Substitutions in a minibinder against a Burkholderiales alpha/beta hydrolase

The target is an alpha/beta hydrolase from Burkholderiales, or possibly one domain of it.

Target sequence: MALRTLSDYRVLVVPGLHDSGPEHWQTRWQRLYPAFERVRQDHWDRPDLPRWSARLDQVRAADARPTLLVAHSFGCLTSAHSLADHAHGVAGVLFVAPADPEKFHVVDALPHDHLPCPSIMIASDTDPWMSASSAALWAKRWGSSFINGGDLGHINSESRLGDWLFGQSQLQALVGLAL

Starting minibinder sequence: MESFEEKLKKEFKKEAKFLLKIIKDDDEAKDALLKIYNKIIKKYEKEGEENQEKFFEKALKIFLEFMNEVLRRK

Predicted complex (target, then binder):
Amino acid sequence: MALRTLSDYRVLVVPGLHDSGPEHWQTRWQRLYPAFERVRQDHWDRPDLPRWSARLDQVRAADARPTLLVAHSFGCLTSAHSLADHAHGVAGVLFVAPADPEKFHVVDALPHDHLPCPSIMIASDTDPWMSASSAALWAKRWGSSFINGGDLGHINSESRLGDWLFGQSQLQALVGLAL
Amino acid sequence: MESFEEKLKKEFKKEAKFLLKIIKDDDEAKDALLKIYNKIIKKYEKEGEENQEKFFEKALKIFLEFMNEVLRRK
């Protein structure tokens, strides 16, 4: 039997700029699932992709369990960059409201091919920082299953998602993809 | 009277039936099942259980049953 559940995975929460405050869905999920771990950056206001990726690489290397990444905004770019350099150990990625690589001048630093594991990307029609159509293009490049979440803003604390049951259902569906 | 879980399973089976016969690549089949899952969620979310938690629980259970079928067809 090759079935796995979410508890069989190490789950890494990968926030974007300014970390994720107490009402952010990532933080709410860590309260619901205390085993989820947050990847911590030294400077949450400095979007330095190589440094952020190096930190993620370090955290990933500390535990050999199969790992799921749960990323938001600039954390999505961090996760993709880390996976392109070091594929081993990551069973899947949930990308939420990815930051625009053009605006951060990191297009050339990101993978332009299928990622080495399954992924789901959720974007928003009303994201002021990244159009849904641009996010869909990156999902196609990465081989992510793409979901337009509709009117969700930047899918952060201001989106007022509560525990975001739809998002949790996608994380659980990602476990199915990773089988 | 047909239970909501039976209705979801019937609808998922209807959508998945031909795709699983045709699509032999496991990754492609898994992606197709996820698309069906999300289509069904969108269609039935307002009609489902009294609370969203039970709706998503039932929909996910059915989705994972079909993902398991992909694993076993090898």
């Amino acid at each position: 039997m090759a079935l796995r559940t979410l508890s069989d995975y190490r789950v890494l929460v990968v926030p974007g700029l300014h970390d994720s405050g107490p009402e952010h869905w990532q933080t709410r999920w860590q309260r619901l699932y205390p085993a989820f771990e947050r990847v911590r950056q030294d400077h949450w206001d400095r979007p330095d992709l190589p440094r952020w990726s190096a930190r993620l690489d370090q955290v990933r290397a500390a535990d050999a369990r199969p790992t799921l990444l749960v990323a938001h905004s600039f954390g999505c770019l961090t996760s993709a960059h880390s996976l392109a350099d070091h594929a081993h150990g990551v069973a899947g990625v949930l990308f939420v409201a990815p930051a625009d690589p053009e605006k951060f001048h990191v297009v050339d630093a990101l993978p332009h091919d299928h990622l080495p594991c399954p992924s789901i990307m959720i974007a928003s029609d009303t994201d002021p920082w990244m159009s849904a159509s641009s996010a869909a293009l990156w999902a196609k490049r990465w081989g992510s299953s793409f979901i337009n979440g509709g009117d969700l803003g930047h899918i952060n604390s201001e989106s007022r998602l509560g525990d975001w049951l739809f998002g949790q259902s996608q994380l659980q569906a990602l476990v199915g993809l990773a089988l | 009277m047909e239970s909501f879980e039976e209705k979801l399973k019937k609808e998922f089976k209807k959508e998945a039936k031909f795709l699983l016969k045709i699509i032999k690549d496991d990754d492609e089949a898994k992606d197709a099942l996820l698309k069906i899952y999300n289509k069904i969620i969108k269609k039935y979310e307002k009609e489902g259980e009294e609370n969203q938690e039970k709706f998503f629980e039932k929909a996910l259970k059915i989705f994972l049953e079909f993902m398991n079928e992909v694993l076993r067809r090898k």

All structures and outcomes here are model-based predictions, untested by experiment.

Step 1. The first substitution is Tyr37→Asp in the binder's second helix, where the tyrosine rests against target Ala173. Predicted binding after this change is far worse than that of the running best, which is still the starting design. The model cannot place the variant on the target with confidence. A short, charged aspartate is probably a poor replacement for a ring covering a nonpolar spot, and Tyr37 stays.

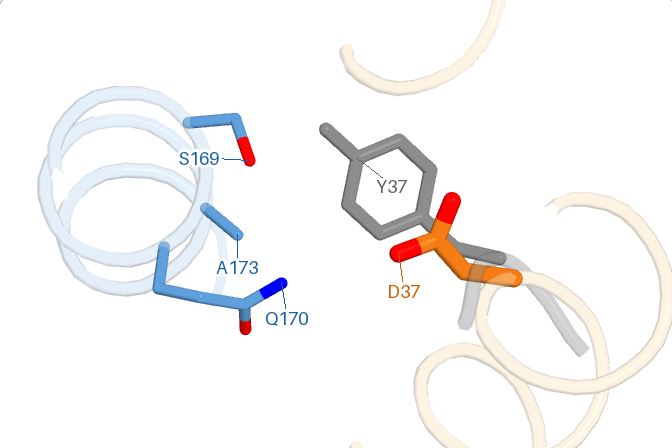
Tyr37→Asp is overlaid on the earlier design's pose, with the old side chain in gray, the new one in orange, and target Ser169, Gln170 and Ala173 in blue. Dashes in these pictures mark polar contacts in a single prediction; the text counts only contacts that most of the models share.

Step 2. Glu57→Lys reverses a charge in the binder's third helix, at a position with no consistent target contact. Predicted binding moves upward. The lysine has no regular partner on the target either, so contacts do not explain the gain, though altered electrostatics may contribute. Lys57 is carried forward.

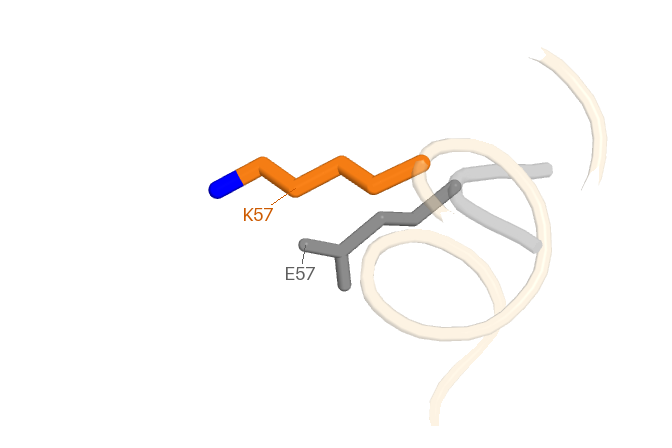
Glu57→Lys is shown with no target residue near enough to draw.

Step 3. Leu64→Phe enlarges a third-helix side chain that only grazes target Leu3 and Gly176. By the model's reckoning, this variant is a stronger binder than the running best. The phenylalanine settles against target Leu3, Val175 and Gly176. Because glycine has no side chain, it leaves a hollow on a helix surface, and the larger ring plausibly fills space that leucine leaves open. Phe64 joins Lys57 in the running best.

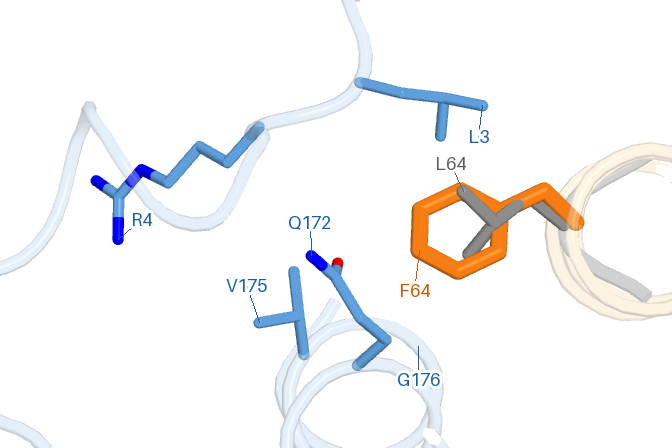
Leu64→Phe appears with target Leu3, Arg4, Gln172, Val175 and Gly176.

Step 4. The binder is altered by Glu69→Lys, at a third-helix position that makes no lasting contact with the target. Its predicted grip is greatly loosened, and no reliable bound arrangement emerges. The contacts offer no explanation. Comparison with position 57 shows that the same charge reversal can have opposite effects at different places on one helix. Glu69 is kept.

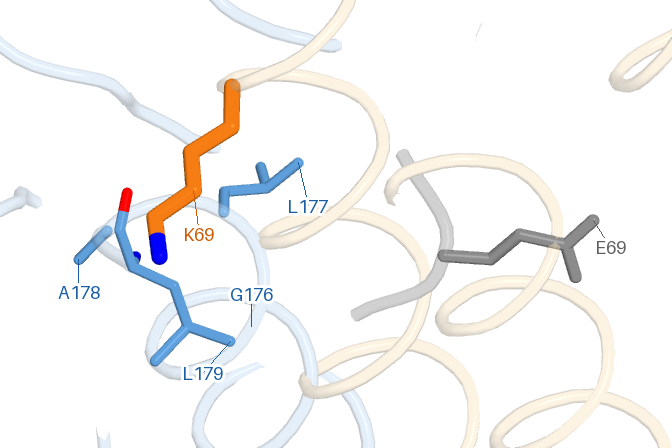
Glu69→Lys is laid onto the earlier pose, with target Gly176, Leu177, Ala178 and Leu179.

Step 5. Phe63→Leu exchanges a third-helix ring lying against target Ala173 for a smaller aliphatic group. With this substitution in place, the binder is expected to bind much more loosely. Leucine still touches Ala173, so the identity of the partner does not account for the loss. The ring may cover the small alanine more fully, or brace the binder's own helices. Phe63 remains.

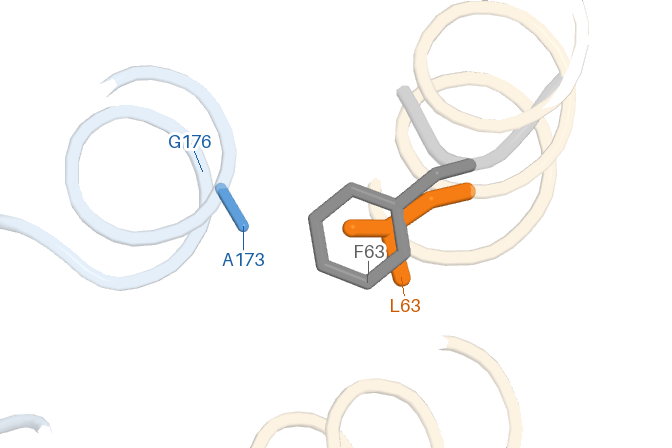
Phe63→Leu is shown beside target Ala173 and Gly176.

Step 6. Met67→Val shortens a third-helix side chain that lies across target Gly176 and Leu177. Modelled binding after the substitution is better than that of the running best. Valine only brushes target Gly176 and Leu179, but binder Lys30 gains a hydrogen bond to the backbone of target Leu177. One reading is that a compact, branched residue leaves room for the lysine to reach this stretch of backbone. Val67 is carried forward.

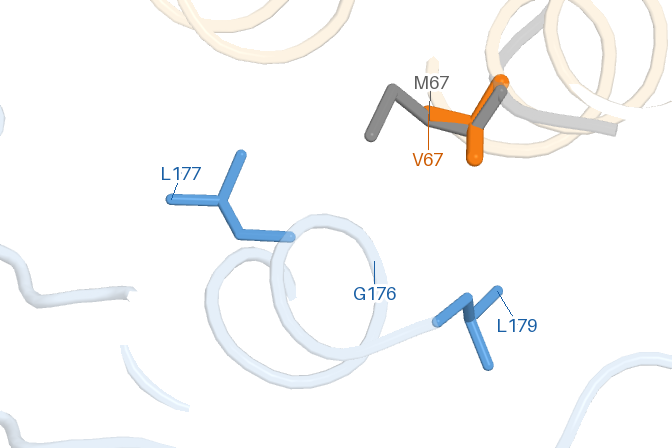
Met67→Val appears with target Gly176, Leu177 and Leu179.

Step 7. Tyr37→Phe removes the hydroxyl from the second-helix tyrosine, which in the running best forms a hydrogen bond with target Ser169. The direction of predicted binding is upward. The phenylalanine presses against target Ser169 and Ala173. Elsewhere, binder Val67 now sits firmly on target Gly176, while binder Leu60 loses contact with Ala173. Taken with the aspartate result, this suggests that the nonpolar ring is what matters here. A hydroxyl must shed water to enter an interface, and its hydrogen bond may not repay that cost. Phe37 enters the running best.

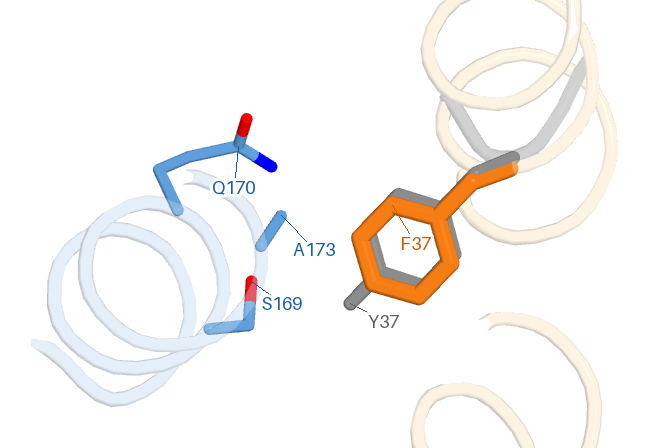
Tyr37→Phe is shown with target Ser169, Gln170 and Ala173.

Step 8. Asn68→Met puts a longer, nonpolar side chain where the third helix meets Leu3, a target loop residue. The model rates this variant a far weaker binder than the running best. It yields no trustworthy placement from which to read new contacts. Although methionine looks like a natural partner for leucine, the site may need the shorter length or the polarity of asparagine. Asn68 is retained.

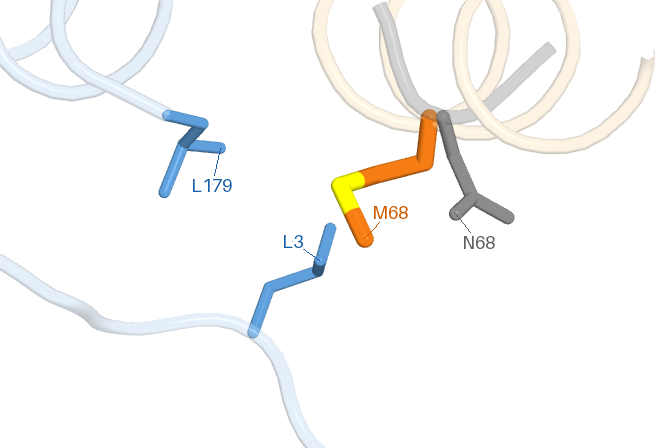
Asn68→Met is superimposed on the earlier pose, next to target Leu3 and Leu179.

Step 9. The binder is altered by Lys30→Trp in its second helix, where the lysine lies along target Leu177 and hydrogen-bonds to the backbone of Leu177 and Leu179. Its computed hold on the target is sharply weakened, and its bound position becomes uncertain. A bulky, rigid indole probably cannot reproduce the way a flexible lysine presents its amino group to backbone carbonyls. Lys30 stays.

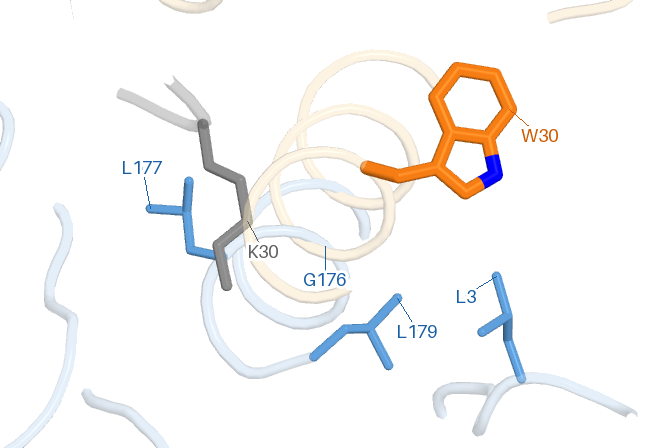
Lys30→Trp is laid onto the earlier pose, with target Leu3, Gly176, Leu177 and Leu179.

Step 10. Phe56→Gln replaces a third-helix ring nestled against target Leu165, Phe166 and Ser169. Once this change is made, the binder is predicted to bind more loosely. Glutamine keeps only the Leu165 contact. Binder Glu53 picks up target Leu165 and binder Leu60 shifts from target Ser169 to Ala173, while binder Leu34 and Phe37 lose target Leu177 and Ala173, respectively. The polar amide seems to suit this hydrophobic patch less well, and the scattered changes suggest that the binder sits differently. Phe56 is kept.

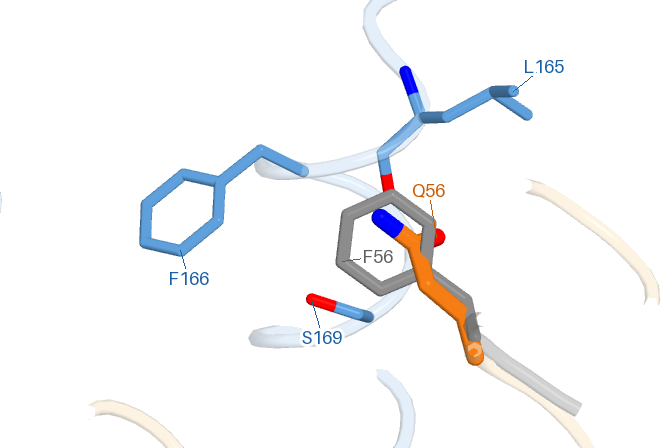
Phe56→Gln appears with target Leu165, Phe166 and Ser169.

Step 11. Ile41→Lys introduces a charge where the second helix leans on target Phe166. Computed binding after this substitution is far worse than that of the running best. The model finds no convincing way to dock the variant. Lysine can pair favorably with an aromatic ring, but here the loss of snug nonpolar packing and the cost of burying a charge probably dominate. Ile41 remains.

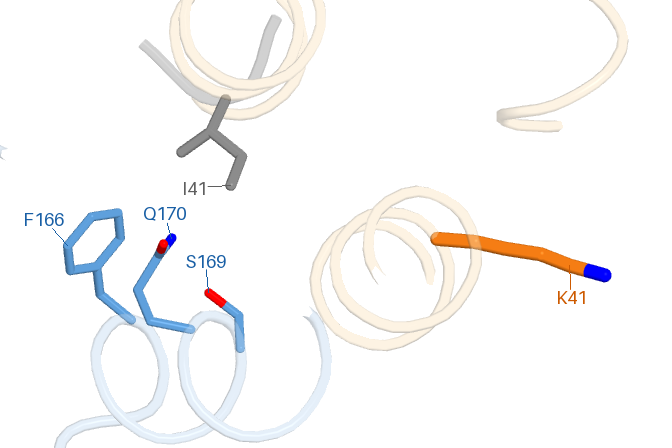
Ile41→Lys is overlaid on the earlier pose, near target Phe166, Ser169 and Gln170.

Step 12. Lys30→Met returns to the binder lysine that bonds to the backbone of target Leu177 and Leu179. Predicted binding moves steeply downward, and the complex can no longer be modelled with confidence. Methionine is long and flexible like lysine but lacks the amino group. Since both it and tryptophan fare badly, the missing charged hydrogen-bond donor is a likelier cause than bulk alone. Lys30 is again retained.

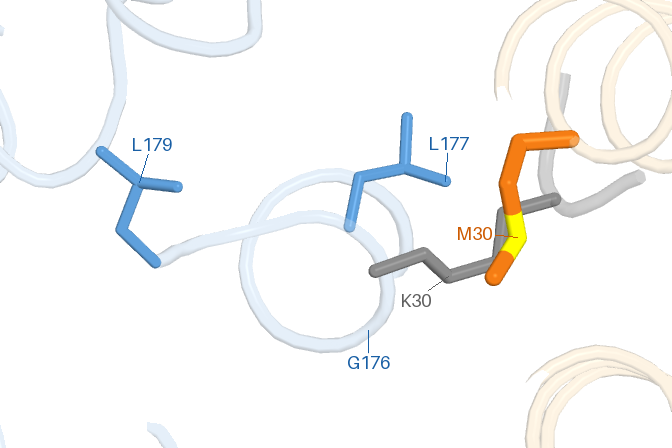
Lys30→Met is shown with target Gly176, Leu177 and Leu179.

Step 13. Leu60→Lys changes a third-helix residue that sits against target Ser169 and Gln172. By the model's estimate, the variant is a much weaker binder than the running best. Its placement on the target is unresolved. Although those neighbors are polar, leucine likely fits against their carbon atoms in a sheltered part of the interface, where a charge would be poorly solvated. Leu60 stays.

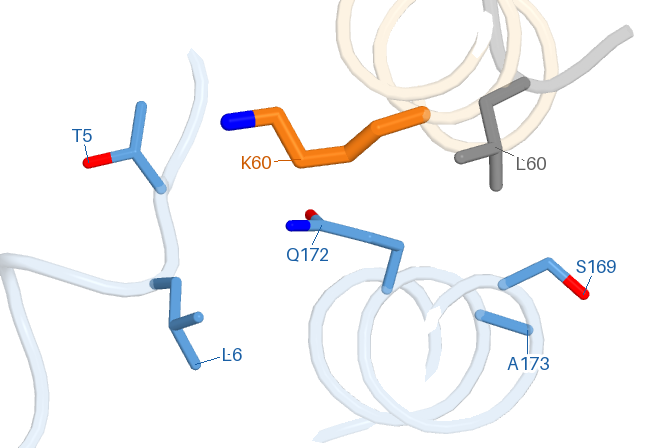
Leu60→Lys appears among target Thr5, Leu6, Ser169, Gln172 and Ala173.

Step 14. The binder is altered by Asn38→Arg, at a second-helix position that hydrogen-bonds to target Gln170. Its modelled grip is greatly loosened, leaving no dependable picture of the new contacts. Arginine also donates hydrogen bonds, but it is charged and much longer, and it probably cannot fit where the small amide meets its partner. Asn38 is kept.

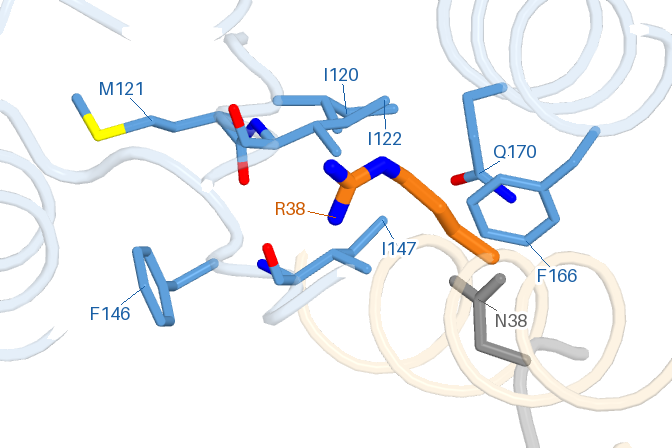
Asn38→Arg is superimposed on the earlier pose, with target residues including Ile120, Ile147, Phe166 and Gln170.

Step 15. Val67→Ile adds a carbon to the third-helix residue resting on target Gly176. With isoleucine in place, the binder is predicted to bind about as before. The new side chain meets the same glycine. Both beta-branched residues appear to suit the position once held by methionine, and the extra carbon brings no evident benefit. Val67 remains.

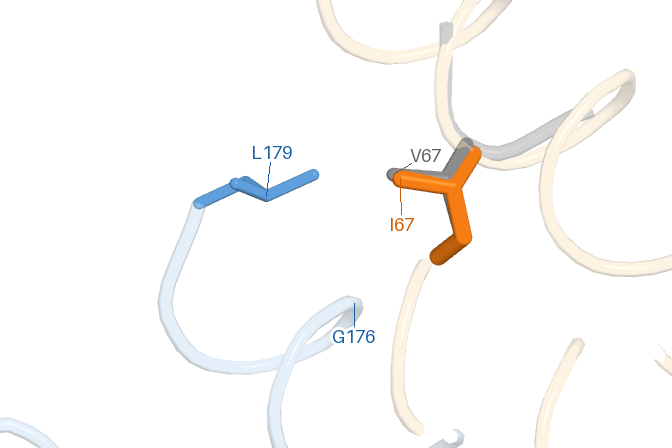
Val67→Ile is shown beside target Gly176 and Leu179.

The overall best design is the one reached in step 7, carrying Tyr37→Phe, Glu57→Lys, Leu64→Phe and Met67→Val. Its predicted binding is far better than that of the starting design, and its interface is modelled with confidence.

Final sequence: MESFEEKLKKEFKKEAKFLLKIIKDDDEAKDALLKIFNKIIKKYEKEGEENQEKFFKKALKIFFEFVNEVLRRK

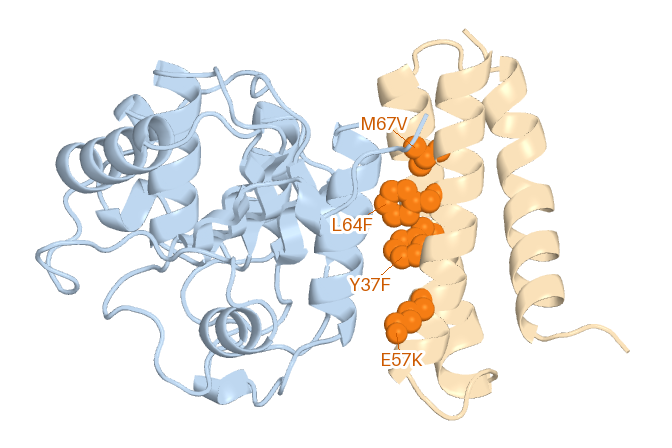
The whole final complex shows the target in pale blue and the binder in pale orange, with the side chains that differ from the start as orange spheres.

The predictions favor a binder that covers the target's helical stretch from Leu165 to Leu177 with nonpolar side chains. Phenylalanine is the preferred residue among those tried at several binder positions: 56 against target Leu165, Phe166 and Ser169; 37 against Ser169 and Ala173; 63 against Ala173; and 64 against Gln172, Val175, Gly176 and Leu179 in the final complex. Aliphatic residues complete this face, with binder Ile41 on target Phe166, binder Leu60 on target Ser169 and Gln172, and valine or isoleucine at binder position 67 over target Gly176.

Around that core, the predictions favor keeping particular polar residues: binder Lys30 for the backbone of target Leu177 and Leu179, binder Asn38 for target Gln170, and binder Asn68 beside target Leu3. Binder Asp31 also hydrogen-bonds to target Ser145, binder Leu34 touches target Ile120 and Leu177, and binder Leu71 touches target Leu179, but no step tests their importance.

The model disfavors charged replacements at binder positions 37, 38, 41 and 60, smaller non-aromatic ones at 56 and 63, and hydrophobic ones at 30 and 68. Away from the direct contacts, it prefers lysine at 57 but glutamate at 69, so charge changes are best judged one position at a time.